The target is a bacterial MarR family transcriptional regulator.

Target sequence: MLETIAVFFLLRAVGKRMGAVTAADGGYWGVLRSLKLAGAQTVPQLARSRPVSRQHIQKLAKEMIADGVIELIDNPAHQRSKLLRLTLKGEAVFQEITDRVAQEAESLAQGMDTEALQVSVKVLQQLREKLKQTLA

Starting nanobody, numbered sequentially along its chain: EVQLVESGGGLVQPGGSLRLSCTASGMIFNPNILGWYRQAPGNQRELAATINSKGKPMYADSVKGRFTISRDKNTVYLQMNSLKPEDTAVYYCHLWQIRGGRVTEYYWGQGTQVTVSS

Folding the sequences together gives this model.
């Protein structure tokens, strides 16, 4: 019980620091990463894979289109449903933010035991799965 | 105020080379992305190449293998080799400021003409 609570507060501290780099749900990185890893997607597809509302994704996508980091393209599977795709500018912005995320992560991991980190990841994955079952 | 000053444009024969440079001055923050856009007559301005604050380049497919972007602090260079007539354009230096996981500020140079002609 106390260990689980301590893990929560430690994860919040790490998340706050990494969130300053990415601006968390207010920044572009999460959407850019989803498009990089999974390819062009509709807004509903992006919203389904992220822990934020569909309305939030719609608003963010409009801002990202206006900034030229993503673009709408025709959907060969469904003519009325547009896909979002990374632009070359979007790939460059994604790489810049990702490099900063990696740099901060490496700084935090300095001197840490790699096997202990791997065990911690497994425990956190189990915790995430328990939360999905409780919230679903 | 951030200012971008380009140089190195000119007239060159097909197969030739040019080296563009651009110096950004003023209050420039990290992280930032320097790059080159180009605009041919009758076309929209397109991104040709970028280089991030870590020196990692990205290129449009139309210039890969022929153009090389590099930077030294706030000076960005574009080495253009094996030039073709379709590379004829005004080349614009561009700087993007990245803050809070977003592009927050955009700066443009005045442009330098590159003409590839016999």
């Amino acid at each position: 019980m106390l260990e689980t609570i301590a893990v929560f507060f430690l994860l919040r501290a790490v998340g706050k620091r990494m969130g300053a780099v990415t601006a968390a749900d207010g920044g572009y990185w999460g959407v850019l990463r989803s498009l990089k890893l999974a390819g062009a997607q509709t807004v509903p597809q992006l919203a389904r894979s992220r822990p934020v509302s569909r309305q939030h994704i719609q608003k963010l996508a409009k801002e990202m289109i206006a900034d030229g980091v993503i673009e709408l393209i025709d959907n060969p599977a469904h003519q009325r449903s547009k896909l979002l795709r990374l632009t070359l500018k979007g790939e460059a912005v994604f790489q810049e933010i990702t490099d900063r995320v990696a740099q901060e992560a490496e700084s935090l991991a300095q001197g840490m035991d790699t096997e202990a980190l791997q065990v911690s990841v497994k425990v956190l994955q189990q915790l995430r799965e328990k939360l999905k079952q409780t919230l679903a | 105020e951030v200012q971008l000053v380009e140089s190195g444009g000119g007239l060159v024969q097909p197969g030739g080379s040019l080296r563009l440079s651009c110096t950004a001055s003023g209050m420039i923050f990290n992280p930032n992305i320097l790059g080159w856009y180009r605009q041919a007559p009758g076309n929209q301005r397109e991104l040709a190449a970028t280089i991030n604050s870590k020196g990692k380049p990205m290129y449009a497919d139309s210039v890969k293998g022929r153009f090389t972007i590099s930077r030294d602090k706030n000076t960005v260079y574009l080495q253009m080799n094996s030039l073709k007539p379709e590379d004829t354009a005004v080349y614009y230096c561009h700087l993007w400021q990245i803050r809070g996981g977003r592009v927050t500020e955009y700066y443009w140079g005045q442009g330098t003409q590159v003409t590839v002609s016999s």

Every structure here, and every gain, loss or lack of change in binding, is computed rather than measured.

## Variant 1: N52K and K54R

We begin in the binder's CDR2 loop with N52K and K54R, and the variant is predicted to bind more weakly. Binder N52 makes a hydrogen bond to target D99. Lysine turns that into a salt bridge and lies against target Q95 and E96. Meanwhile, R54 gives up the hydrogen bond that K54 makes to target Q103 and only grazes D99. We can't separate the two effects, but a new salt bridge is no guarantee of progress. The starting design remains our parent sequence, the one we build on.

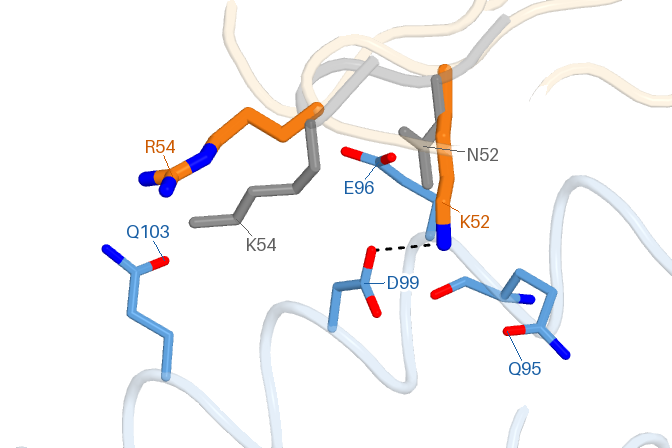
N52K and K54R beside target Q95, E96, D99 and Q103, with old side chains in gray, new ones in orange and target residues in blue. Dashes in these pictures mark polar contacts in a single prediction; the text counts only contacts that most of the models share.

## Variant 2: N52L

Now take N52L alone. The modelled interaction gets stronger. Leucine cannot keep the hydrogen bond to target D99, and it settles against A92 and Q95 on the same helix. Elsewhere, binder M58 reaches target L88 and the backbone of binder I98 bonds to target R100, while binder P31 and I33 lose some contact. This stretch of helix seems to suit a nonpolar partner, which can cover alanine's methyl group and the carbon stem of glutamine. N52L joins the parent sequence.

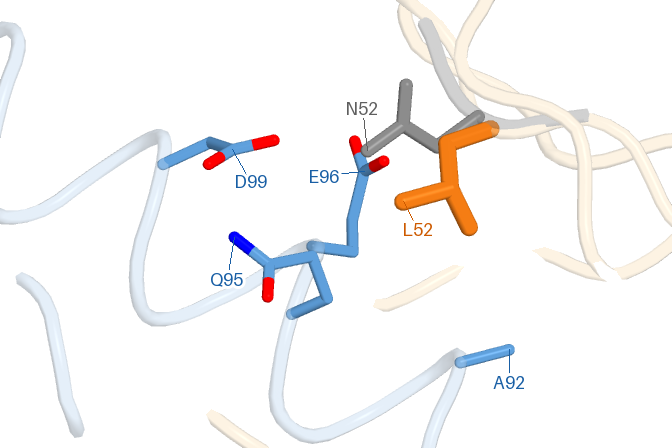
N52L with target A92, Q95, E96 and D99.

## Variant 3: S53P and G101N

With S53P in CDR2 and G101N in CDR3, predicted binding is far weaker. Binder S53 hydrogen-bonds to target E96 through both backbone and side chain. Proline has neither an amide hydrogen nor a hydroxyl, so it merely rests there. Binder N101 finds a hydrogen bond to the backbone of target A23, but loses glycine's backbone pairing with target Y28. Either loss could be responsible, and we keep neither mutation.

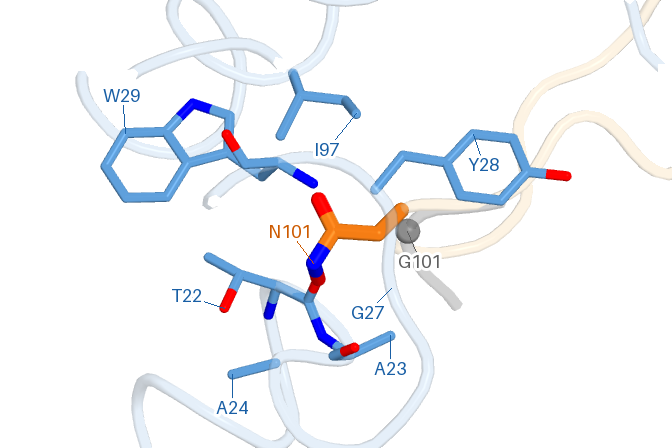
G101N among target residues including A23, G27, Y28 and I97.

## Variant 4: L52D and Y59N

Next come L52D and Y59N, both in CDR2, and the modelled interaction gets much weaker. Binder position 59 only brushes target L88, before and after. At 52, however, leucine's fit against target A92 and Q95 gives way to a negative charge near target E96 and D99. Repulsion is the likelier explanation, though the pair doesn't isolate it. The parent sequence stands.

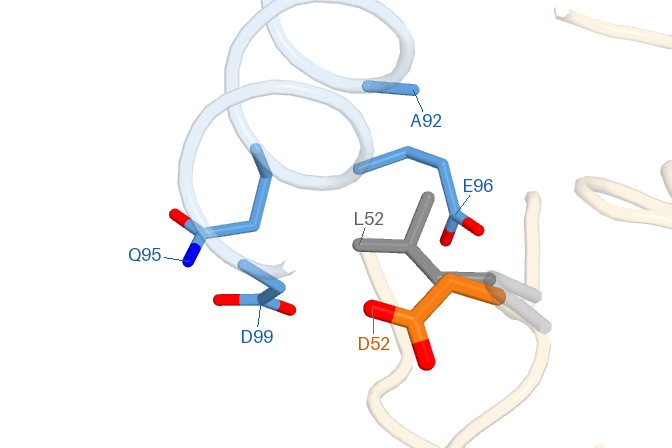
L52D next to target A92, Q95, E96 and D99.

## Variant 5: R99M and G100I

In CDR3, R99M and G100I give a variant predicted to bind more weakly. Both new side chains only skim the target around A23. But look at their neighbours: binder G101 loses its backbone bond to target Y28, and binder R102 loses its hydrogen bond to target G26 and its salt bridge with E63. Perhaps the mutations reshape the loop and pull these anchors away. Both are dropped.

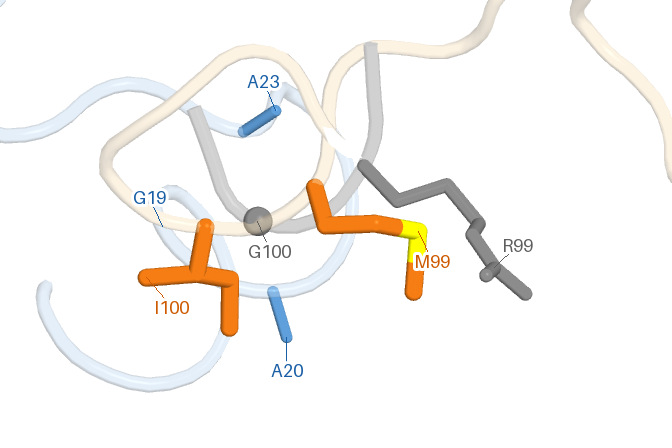
R99M and G100I near target G19, A20 and A23.

## Variant 6: G100N

What about G100N by itself? Predicted binding is about the same. Asparagine, like glycine, makes only faint contact with target A23 and G27, and the neighbouring hydrogen bonds survive. So the loop apparently doesn't require glycine here, but with no gain the parent sequence keeps it.

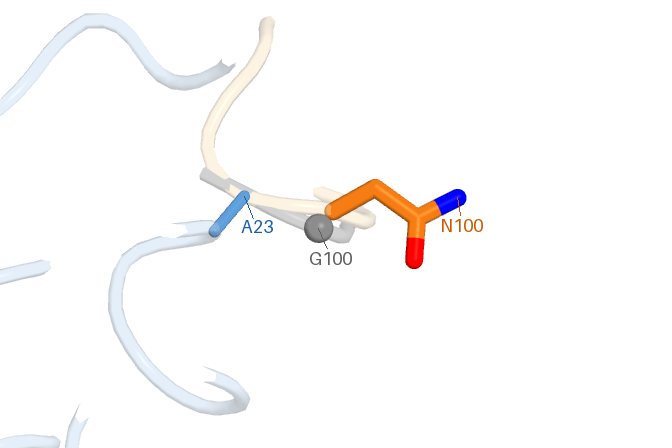
G100N beside target A23.

## Variant 7: P31D and E105A

Pairing P31D in CDR1 with E105A in CDR3 leaves the modelled interaction essentially unchanged. Binder D31 forms a salt bridge with target R100, but it also sits near the negative target E96, so attraction and repulsion may cancel. Binder position 105 has no lasting contact in either form. Neither mutation is carried forward.

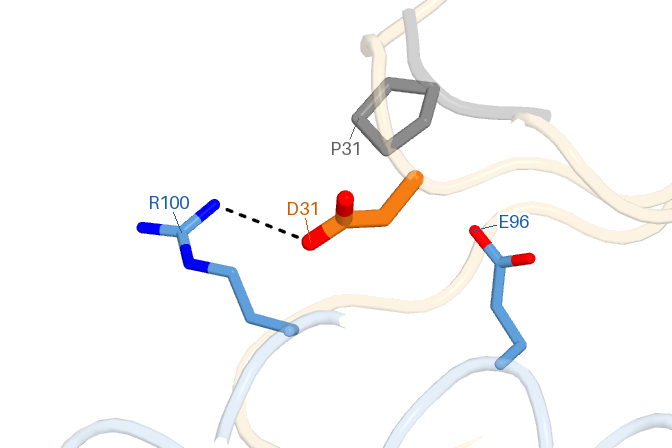
P31D with target E96 and R100.

## Variant 8: I28V and Y106E

Here we have I28V in CDR1 and Y106E in CDR3, and the variant is predicted to bind more tightly. Neither original residue has a steady hold on the target, nor does the new valine. Binder E106, though, makes a salt bridge with target K89, despite lying near target D67. Binder W96 also gains contact with target A92 and V93, and binder Q97 hydrogen-bonds to target R100. The salt bridge is a plausible contributor, but we never see either mutation alone. Both enter the parent sequence alongside N52L.

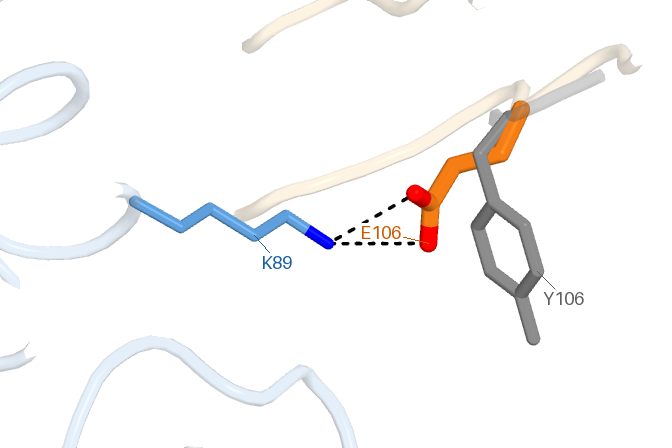
Y106E with target K89.

## Variant 9: P31D and K54S

When P31D is combined with K54S, the modelled interaction gets weaker. Binder D31 again meets both attraction from target R100 and repulsion from E96. Binder position 54 is by now marginal to the interface, with lysine or serine. Nearby, binder K56 lets go of target Q95 and binder M58 leaves target L88. Those indirect losses may matter, although other contacts form. We stay with the parent sequence.

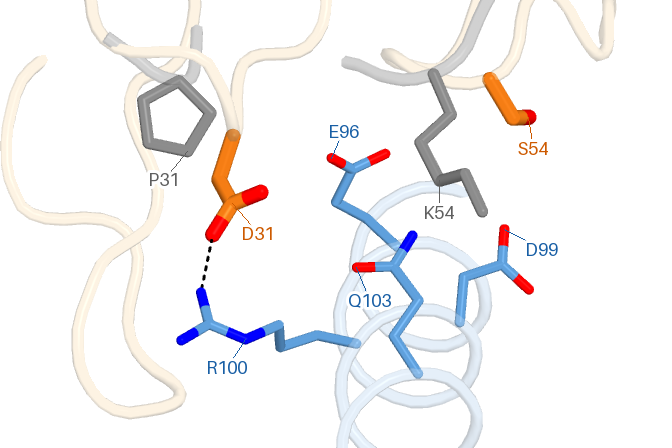
P31D and K54S with target E96, D99, R100 and Q103.

## Variant 10: P31D and M58Y

This time P31D comes with M58Y in CDR2, and the variant is predicted to bind far more weakly. Binder D31 has the same mixed surroundings, and tyrosine covers target L88, E91 and A92 just as methionine does. Around it, binder L47 loses target K89, and binder K56 loses target Q95. A rigid ring may fit this helix less well than a flexible chain, but the contacts don't fully explain so large a drop. The pair is set aside.

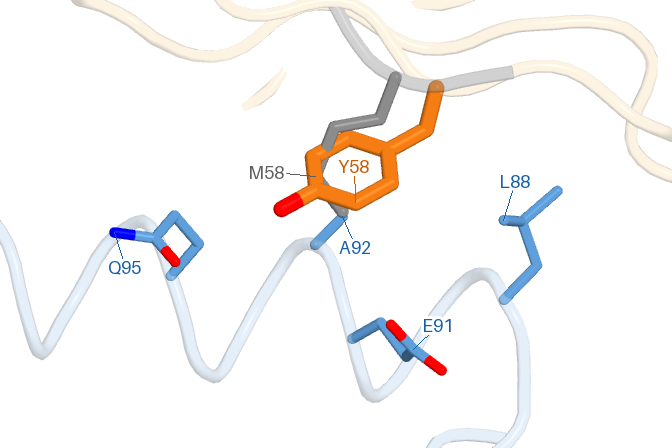
M58Y against target L88, E91, A92 and Q95.

## Variant 11: G101R

On its own, G101R weakens predicted binding. The backbone hydrogen bond from binder G101 to target Y28 disappears, and arginine offers only glancing contact with target D25 and Y28 in return. Binder R102 also loses its bond to the backbone of target G26. Glycine can adopt backbone angles that other residues find costly, and this close approach may depend on them. G101 stays.

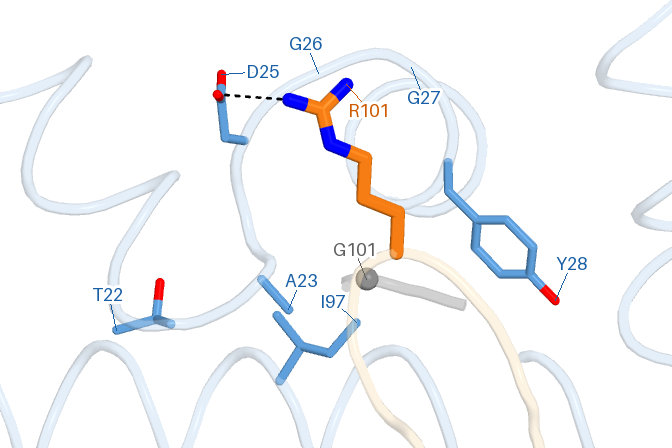
G101R among target residues including D25, G26 and Y28.

## Variant 12: G100N

G100N returns on the updated parent sequence, and computed binding again holds about level. Contact with target A23 and G27 remains slight. Binder Q97 loses its hydrogen bond to target R100, which suggests that this bond contributes little. The mutation is not adopted.

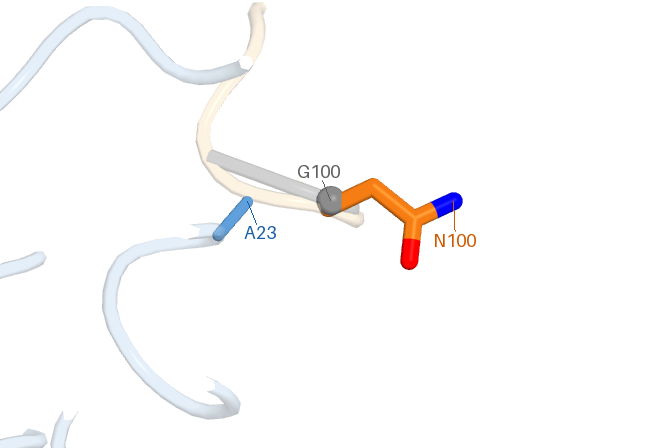
G100N shown with target A23.

## Variant 13: M58Y and G101R

Put M58Y and G101R together, and the variant is predicted to bind more weakly. Binder R101 now does form a salt bridge with target D25, yet the backbone bond to target Y28 is still missing. Binder Y58 keeps methionine's partners, while binder K56 again parts from target Q95. The added charge pair seems unable to cover the losses, so we move on without either mutation.

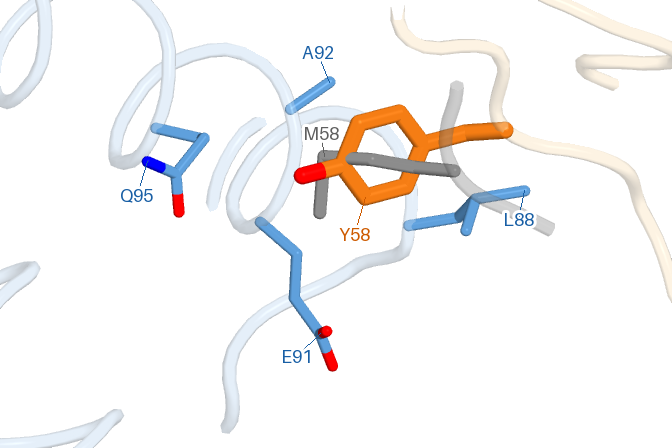
M58Y beside target L88, E91, A92 and Q95.

## Variant 14: W96K

With W96K in CDR3, the modelled interaction gets far weaker. The tryptophan lies across target K89, A92 and V93. Lysine still reaches K89 and V93, but it places a positive charge beside the target's own, on a partly nonpolar patch. Binder K56 and Q97 lose their hydrogen bonds too. From this variant alone, the cause could be the missing ring or the added charge. The parent sequence retains W96.

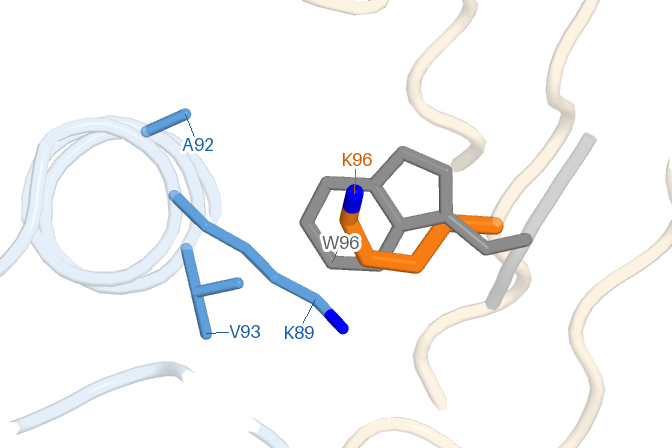
W96K with target K89, A92 and V93.

## Variant 15: P31D and G101R

The combination of P31D and G101R is predicted to bind more weakly. Binder D31 sits between opposite charges as before, and binder R101 hardly reaches target D25. The backbone bond to target Y28 is gone, as with every replacement of G101 we've seen. That fits the result for G101R alone, and neither mutation is kept.

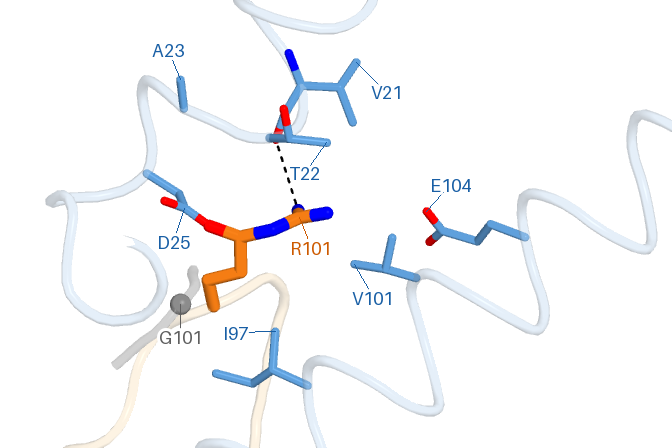
G101R near target residues including T22, A23, D25 and I97.

## Variant 16: I98V

I98V, in CDR3, makes little difference to predicted binding. Valine is one carbon smaller, yet it touches the same target residues, V93, E96 and I97, and preserves the backbone hydrogen bond to target R100. Either branched nonpolar side chain appears to serve. Isoleucine remains in place.

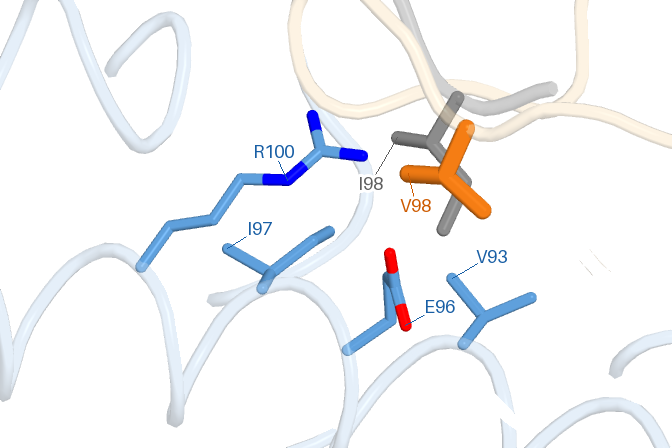
I98V against target V93, E96, I97 and R100.

## Variant 17: W96A

Now consider W96A, where the modelled interaction stays about as strong. Alanine makes no lasting contact with the target, so the ring's coverage of K89, A92 and V93 seems dispensable. New contacts from binder P31 to target E96 and binder V103 to target V93 may compensate. Notice that binder K56 and Q97 lose the same contacts as with W96K. That points to lysine's charge as the likely problem in that variant. The parent sequence is unchanged.

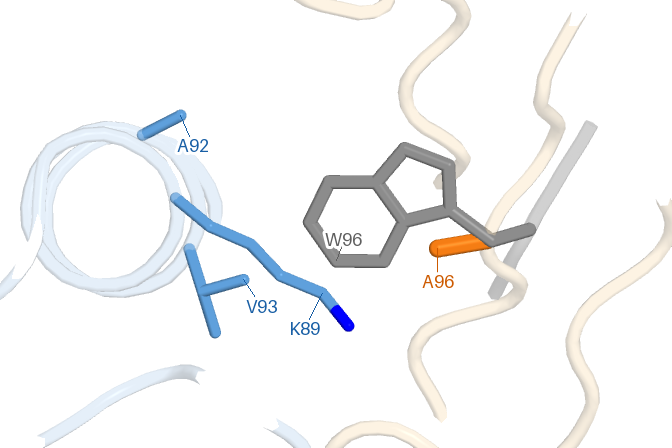
W96A with target K89, A92 and V93.

## What this target wants

The best design overall is variant 8, carrying I28V, N52L and Y106E. It is predicted to bind far more tightly than the start, with moderate confidence in the modelled interface.

Final sequence: EVQLVESGGGLVQPGGSLRLSCTASGMVFNPNILGWYRQAPGNQRELAATILSKGKPMYADSVKGRFTISRDKNTVYLQMNSLKPEDTAVYYCHLWQIRGGRVTEEYWGQGTQVTVSS

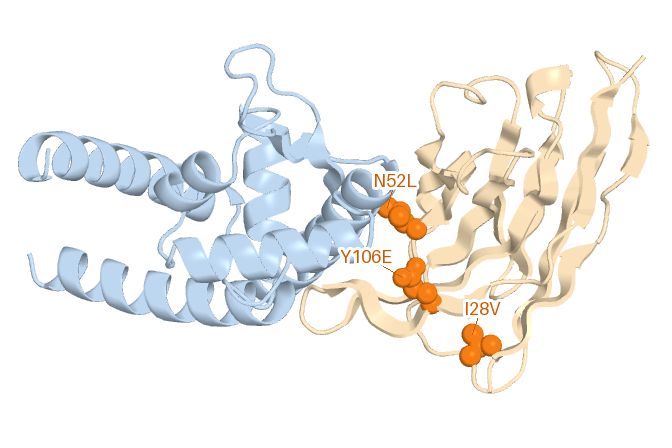
The whole final complex, with the target in pale blue, the binder in pale orange and side chains that differ from the start as orange spheres.

Along the target helix from L88 to R100, the predictions favor nonpolar coverage. The clearest case is leucine at binder position 52, against target A92, Q95 and E96. Binder L47, M58 and an isoleucine or valine at 98 extend that surface, while binder S53 supplies hydrogen bonds to target E96.

In CDR3, they favor glycine at 101 for its backbone pairing with target Y28, next to binder R102, which engages target G26 and E63. Glutamate at binder 106, facing target K89, also looks useful, though it is only seen together with I28V. Binder position 100 tolerates asparagine, and 96 tolerates alanine.

The predictions argue against lysine at binder 96 and arginine at 101. Less certainly, because the evidence comes from paired mutations, they disfavor either charge at binder 52, proline at 53, tyrosine at 58, and methionine with isoleucine at 99 and 100. Salt bridges added at binder 31, 52 and 101 never come with a predicted gain, so judge each new charge by its neighbours and by the contacts it displaces.